The target was a bacterial response regulator.

Target sequence: MDGFIHVRLDKSTLMIEPKLPDMPPSVLLVEDEPALREMITMLLEDLGAAVTALATADEGIAMLRLQPWSLVITDVRTPGVSTGLNLAWIARKELPDTDVIVSSGYHPEMSEALPQGIHFLQKPWPLERFIECVKPYLMQDVDQRPAA

Starting minibinder: DRRRRFRRSARRAVRFLRRYFRRHRHNPDPRSVFDFLRYLFGFFFPEFPDDFPDDDFPDDDDAFARFRFLYLLARNSSPDDFDFRPILRYFLA

This is the structural model for those sequences.
């Protein structure tokens, strides 16, 4: 137990399924409204995720590089210097195995400025649409992941 | 069936409220509780009727009773004078 580290065999081909009982999918959440941040955190935890919830894209960018992430969910506008779009571009460029969802009330025209492979989820969204959007990214089944 | 969907949503909403108050059992901020309730109702019940639909739901289900209580509380309160003590007694006792 002490000092034991699992060696991950990670290839683009067939994965070998070791028993990983203590590695839930990790989600980086950026949402500046405290009540909504808490609500989304609880939804993600219900789906089995380990959530790091932050108020700003600046904090998100700093945290992005500190560990691997299964999923990044970010609002577009947050306090500070950086936007959720900056976070999304950095994640796409630097973390190709990390899925990204941009969730905001911004206009659909801004979705054309998103990096390829970023899923856009326009607020307000019903609970079922949110779950549909995030659930595939919390599974380790690559065949279930959207191509976008 | 609208009644079955409503009951499922109410049970889930009650579960979320219990988790929220457990995490914030020490001095929960009244404004934050009010905002959380508003998001909760928006997510689980996006089409609230003006009146609570008593006709379609059994009176003896704890999930409905708790949801009805929270719904009436949220409808009759404002963020500036929100009193969350009834919620605490209901969910933490």
């Amino acid at each position: 137990m002490d000092g034991f580290i699992h060696v991950r065999l990670d290839k683009s081909t067939l994965m070998i399924e070791p028993k990983l009982p203590d590695m839930p999918p990790s989600v980086l959440l950026v949402e500046d409204e405290p009540a909504l941040r808490e609500m989304i955190t609880m939804l993600l935890e219900d789906l089995g995720a380990a959530v790091t919830a932050l108020a700003t894209a600046d904090e998100g960018i700093a945290m992005l590089r500190l560990q691997p992430w299964s999923l990044v969910i970010t609002d577009v506008r947050t306090p500070g210097v950086s936007t959720g779009l900056n976070l999304a571009w950095i994640a796409r460029k630097e973390l190709p195995d990390t899925d990204v969802i941009v969730s905001s009330g911004y206009h659909p025209e801004m979705s054309e400025a998103l990096p390829q492979g970023i899923h856009f989820l326009q607020k307000p969204w019903p609970l079922e649409r949110f779950i549909e959007c995030v659930k595939p990214y919390l599974m380790q089944d690559v065949d279930q992941r959207p191509a976008a | 069936d609208r009644r079955r969907r409503f009951r499922r949503s109410a049970r889930r909403a009650v579960r979320f409220l219990r988790r929220y108050f457990r995490r914030h059992r020490h001095n929960p901020d009244p404004r934050s509780v009010f905002d959380f309730l508003r998001y909760l109702f928006g997510f689980f019940f996006p089409e609230f009727p003006d009146d609570f639909p008593d006709d379609d739901f059994p009176d003896d289900d704890d999930a409905f009773a708790r949801f009805r209580f929270l719904y009436l509380l949220a409808r009759n309160s404002s963020p500036d004078d929100f009193d969350f003590r009834p919620i605490l007694r209901y969910f933490l006792a």

Every structure and outcome described here came from computer prediction, and none was confirmed by experiment.

The first variant made the swap F16->V in the binder's first helix, and computed binding went up. The phenylalanine had spread across the target's M39, M42, L43 and D46, whereas valine touched only M42. Nearby, binder R12 gained contact with target L43 and I131, and binder S9 with target L127, although binder R19 lost its salt bridge to target D46. The smaller side chain may have let the helix settle differently against this hydrophobic patch. This variant became the running best.

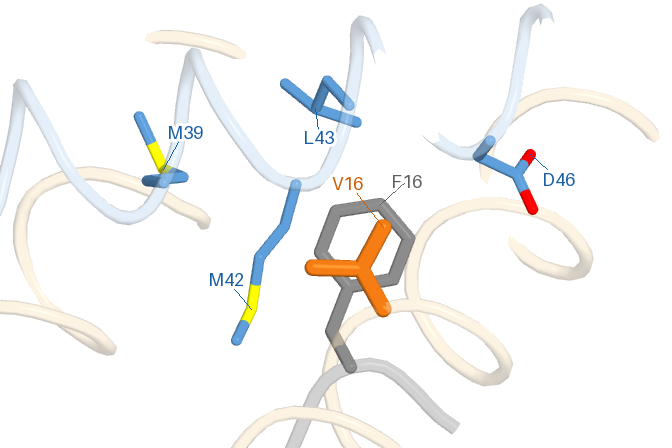
F16->V beside target M39, M42, L43 and D46, with the old side chain in gray, the new one in orange and the target's residues in blue. These views use one predicted model apiece and draw its polar contacts as dashes; the text follows the consensus of the predictions, so the two can differ.

Combining V16->T, H24->R and F43->Y sent computed binding sharply down. The contacts hardly explained it: threonine still met target M42, and tyrosine still met target L36, K123 and P124. Arginine replaced the histidine's hydrogen bond to target E38 with a salt bridge, while binder R23 lost its own bridge there. New hydroxyl groups beside nonpolar surfaces may have been costly, but no single swap could be blamed.

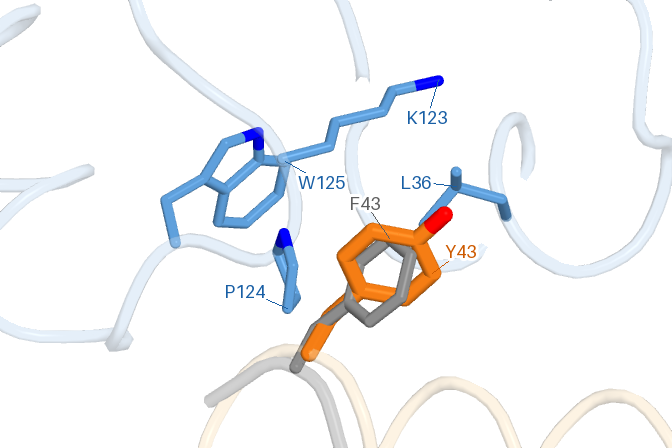
F43->Y with target L36, K123, P124 and W125.

R8->P, R12->H and R15->A, all in the first helix, were together expected to hurt badly. Binder R12 had lain against target L43 and I131 while pairing with D46; histidine reached only D46, through a hydrogen bond. Alanine gave up the salt bridge from position 15 to the same aspartate, and proline lost a faint contact with target E128. Removing positive charge from this acidic area was a plausible cause, as was putting proline into a helix.

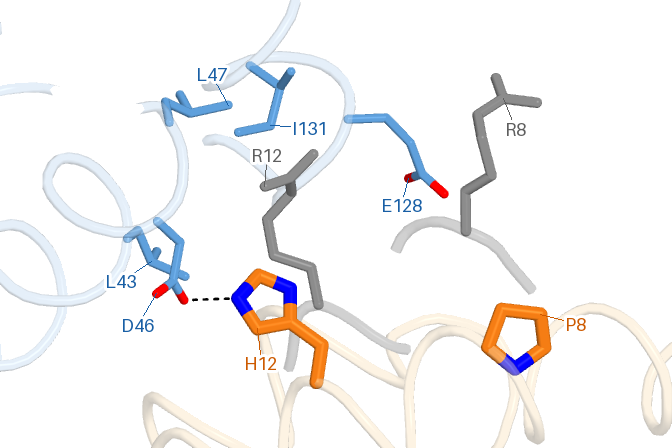
R12->H and R8->P near target L43, D46, I131 and E128.

With P46->R, E47->D and R85->E, computed binding stayed about level. At the end of the second helix, the new arginine touched target P124 as well as P126, and the aspartate hydrogen-bonded to the backbone of target E128. Position 85 stayed clear of the target. Losses elsewhere, including the salt bridge from binder R23 to target E38, may have offset the gains, and the swaps were not kept.

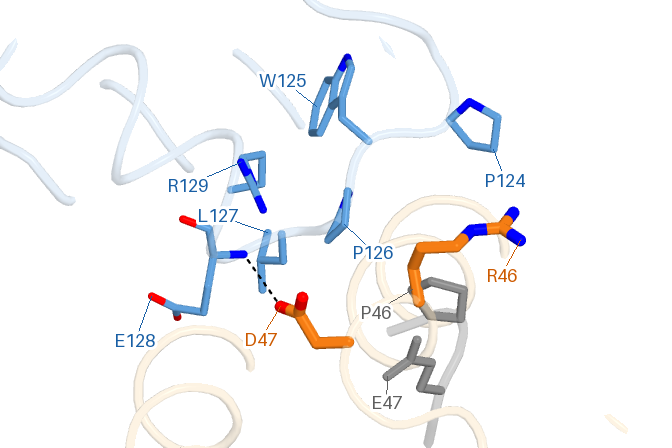
P46->R and E47->D alongside the target stretch from P124 to R129.

E47->D on its own was expected to make little difference. Neither acid held a lasting contact with the target, so the aspartate's earlier hydrogen bond seemed to depend on the accompanying swaps. The running best still carried only F16->V.

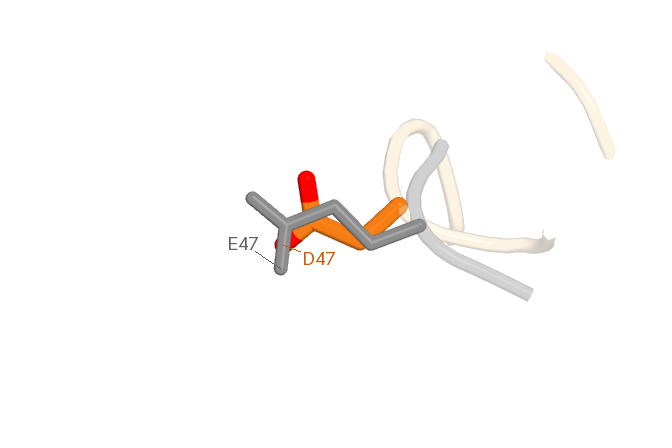
E47->D, with no target residue near enough to be drawn.

A variant carrying R12->Q, Y20->F and R23->M lowered computed binding a great deal. Glutamine still touched target L43, but it lost I131 and offered D46 only a hydrogen bond in place of a salt bridge. Phenylalanine kept the tyrosine's contacts with target E38 and M42, while methionine kept M42 but could not form the salt bridge to E38. Lost charge pairing was again a likely contributor, though the swaps were not separated.

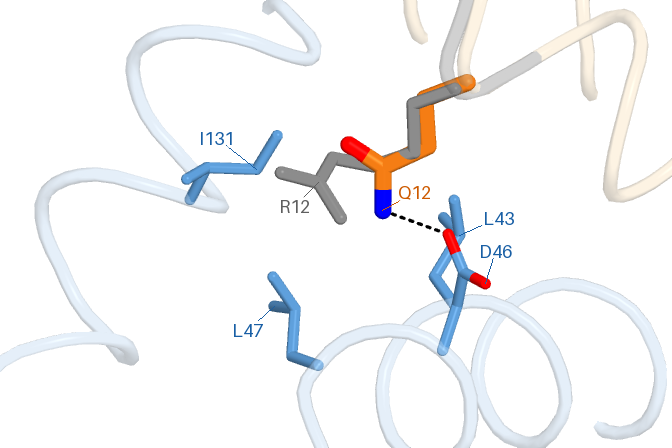
R12->Q with target L43, D46, L47 and I131.

The single swap F44->R, in the second helix, was expected to hurt severely. The phenylalanine had nestled among target M39, L43, W125 and L127, with a hydrogen bond between its backbone and that of L127. With arginine, the binder could not be placed reliably on the target. Burying a charge among those nonpolar side chains was probably too costly.

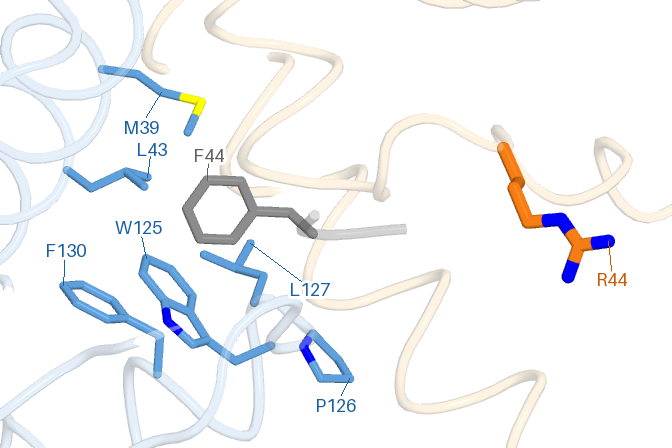
F44->R laid onto the earlier design's pose, among target M39, L43, W125 and L127.

F44->L, at the same position, left computed binding essentially unchanged. Leucine retained only the contact with target L127, yet that seemed enough. The comparison with arginine suggested that nonpolar character mattered more here than an aromatic ring. The running best kept F44.

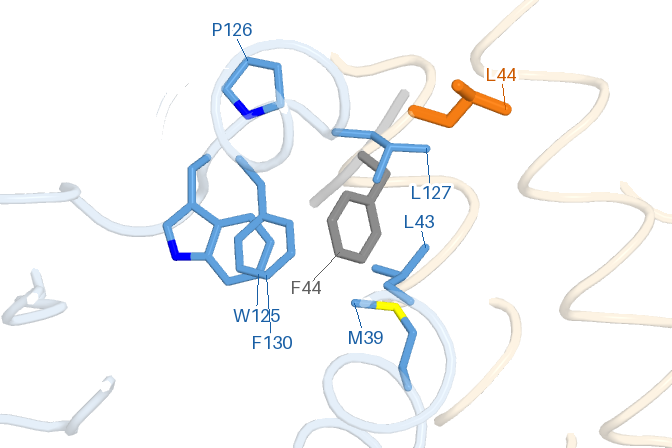
F44->L among target M39, L43, W125 and L127.

Computed binding fell steeply when V16->H, R19->V and F44->I were combined. No dependable pose emerged, so only the old contacts offered clues. Binder V16 had rested on target M42, and R19 had hydrogen-bonded to that residue's backbone while forming a salt bridge with target E45. A polar ring against methionine, the missing charge, or a poor fit of branched isoleucine in the pocket around F44 could each have contributed.

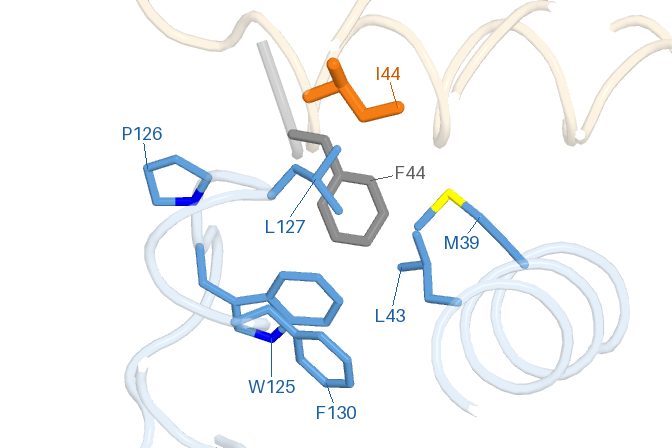
F44->I with target M39, L43, W125 and L127.

R23->I was expected neither to help nor to hurt appreciably. Isoleucine gave up the salt bridge to target E38 and only grazed M42, and binder Y39 lost its hydrogen bond to target E33. The arginine thus looked dispensable, which shifted suspicion for the loss in the R12->Q variant toward position 12 or 20. The swap was not carried forward.

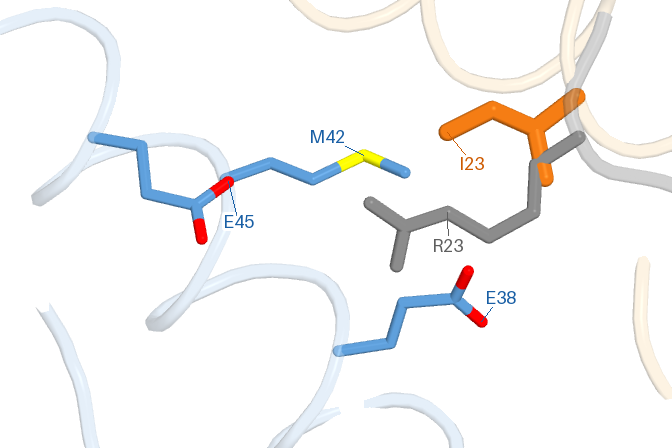
R23->I near target E38, M42 and E45.

Y39->R, F43->A and P46->R, all in the second helix, together raised computed binding. Arginine at 39 turned the tyrosine's hydrogen bond with target E33 into a salt bridge and still lay against A35 and L36. The phenylalanine at 43 had touched target L36, K123 and P124; alanine instead met M39 and L127 and made a backbone hydrogen bond with L127. Arginine at 46 extended the proline's contact with target P126 to P124 and W125, hydrogen-bonding to the W125 backbone.

The small alanine may have allowed a closer approach to this target loop. However, P46->R had brought no gain in other company, and the credit belonged to the set. All three swaps joined F16->V in the new running best.

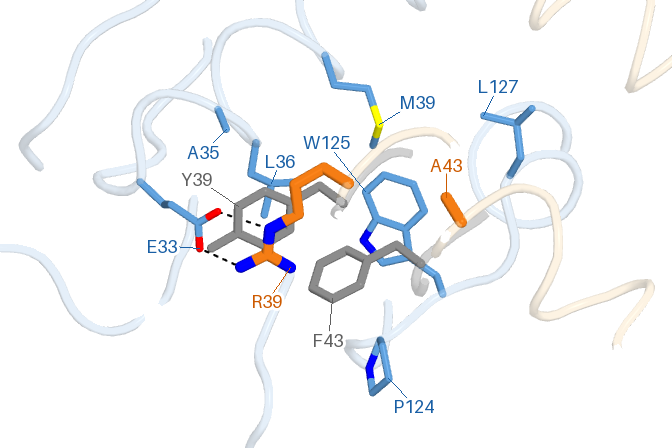
Y39->R and F43->A with target E33, A35, L36, M39, P124, W125 and L127.

A43->K then drove computed binding far down. The alanine had sat against target M39 and L127, and with lysine there was no trustworthy pose. Since phenylalanine had been accommodated here earlier, size alone seemed a weaker explanation than a charge entering a hydrophobic site.

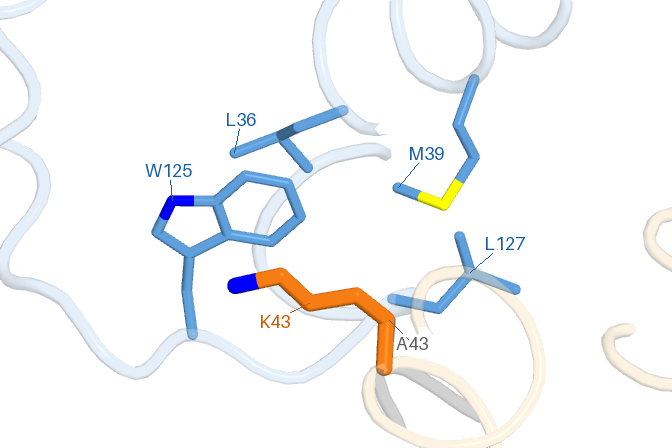
A43->K beside target L36, M39, W125 and L127.

R12->E, A13->K and R23->H were jointly expected to do major harm, and the predicted placement again became unreliable. In the running best, binder R12 bridged target D46 and E128, so a glutamate there would probably be repelled by both. Binder A13 had made no stable contact, while R23 had touched target M42 and paired with E45. The charge reversal was the leading suspect, although it was not tested alone.

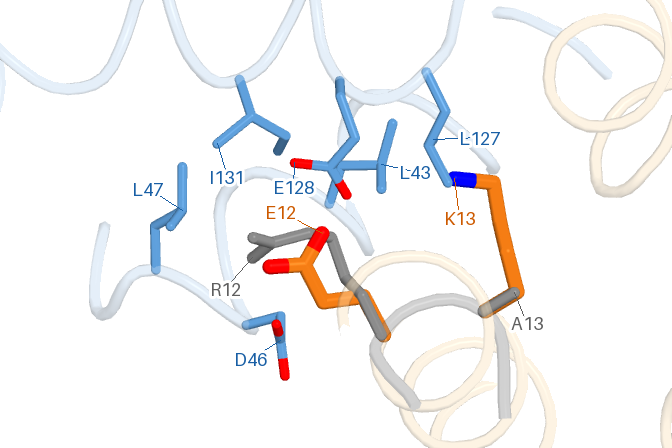
R12->E and A13->K laid onto the earlier design's pose, near target L43, D46, L127, E128 and I131.

D1->S had no real effect on computed binding. Neither residue at the binder's amino terminus engaged the target, and the aspartate stayed.

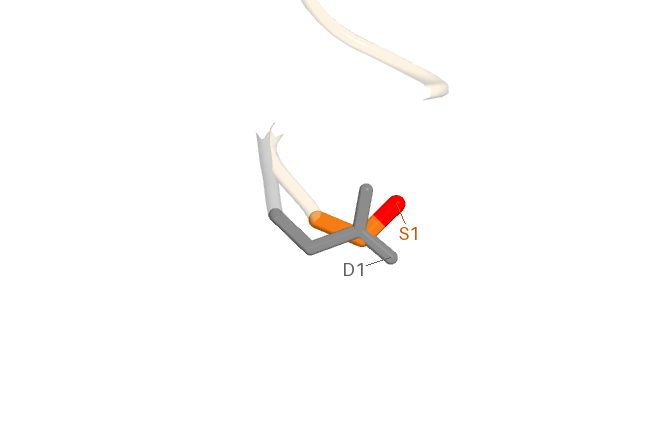
D1->S, with no target residue within drawing range.

With R39->Q, computed binding held roughly steady. Glutamine exchanged the salt bridge to target E33 for a hydrogen bond, kept A35 and L36, and added M39. A positive charge therefore seemed optional at this position, and the running best was unchanged.

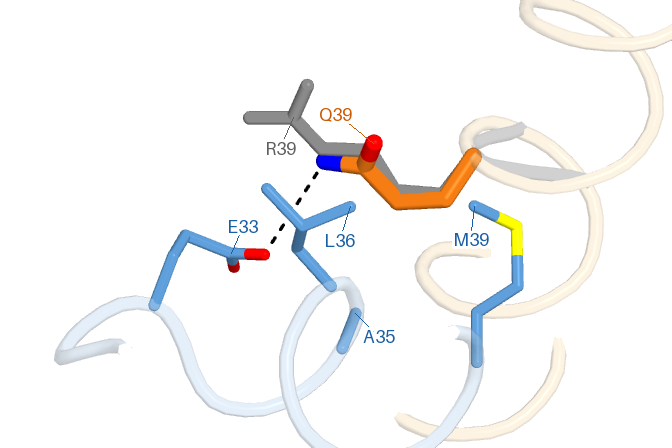
R39->Q with target E33, A35, L36 and M39.

The best design overall carried F16->V, Y39->R, F43->A and P46->R. Its interface was predicted with confidence, and its computed binding was far above that of the starting design.

Final sequence: DRRRRFRRSARRAVRVLRRYFRRHRHNPDPRSVFDFLRRLFGAFFREFPDDFPDDDFPDDDDAFARFRFLYLLARNSSPDDFDFRPILRYFLA

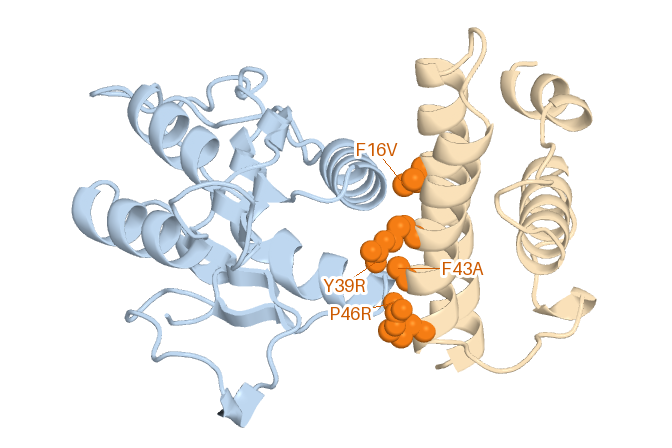
The whole final complex, with the target in pale blue, the binder in pale orange and the side chains that differ from the start as orange spheres.

Against this target, the predictions favored a nonpolar center bordered by partners for its acidic residues. Binder V16, Y20, F36, L40 and A43 covered the surface around target M39, M42, L43 and L127. Valine was preferred to phenylalanine at 16, and alanine at 43 belonged to a favorable set with R46, which lay along target P124 to P126. Position 44 accepted phenylalanine or leucine, though it made no steady contact in the final model.

Around the edge, the predictions favored keeping binder R12 between target D46 and E128, R15 near D46 and R19 near E45, with the caveat that these were only changed in combination. Position 39 needed no charge, only a side chain that could plausibly reach target E33 while lying on A35 and L36, and positions 1, 23 and 47 tolerated the single swaps tried. The clearest thing to avoid was a positive charge at binder position 43 or 44, followed, less certainly, by removing or reversing the charge at 12.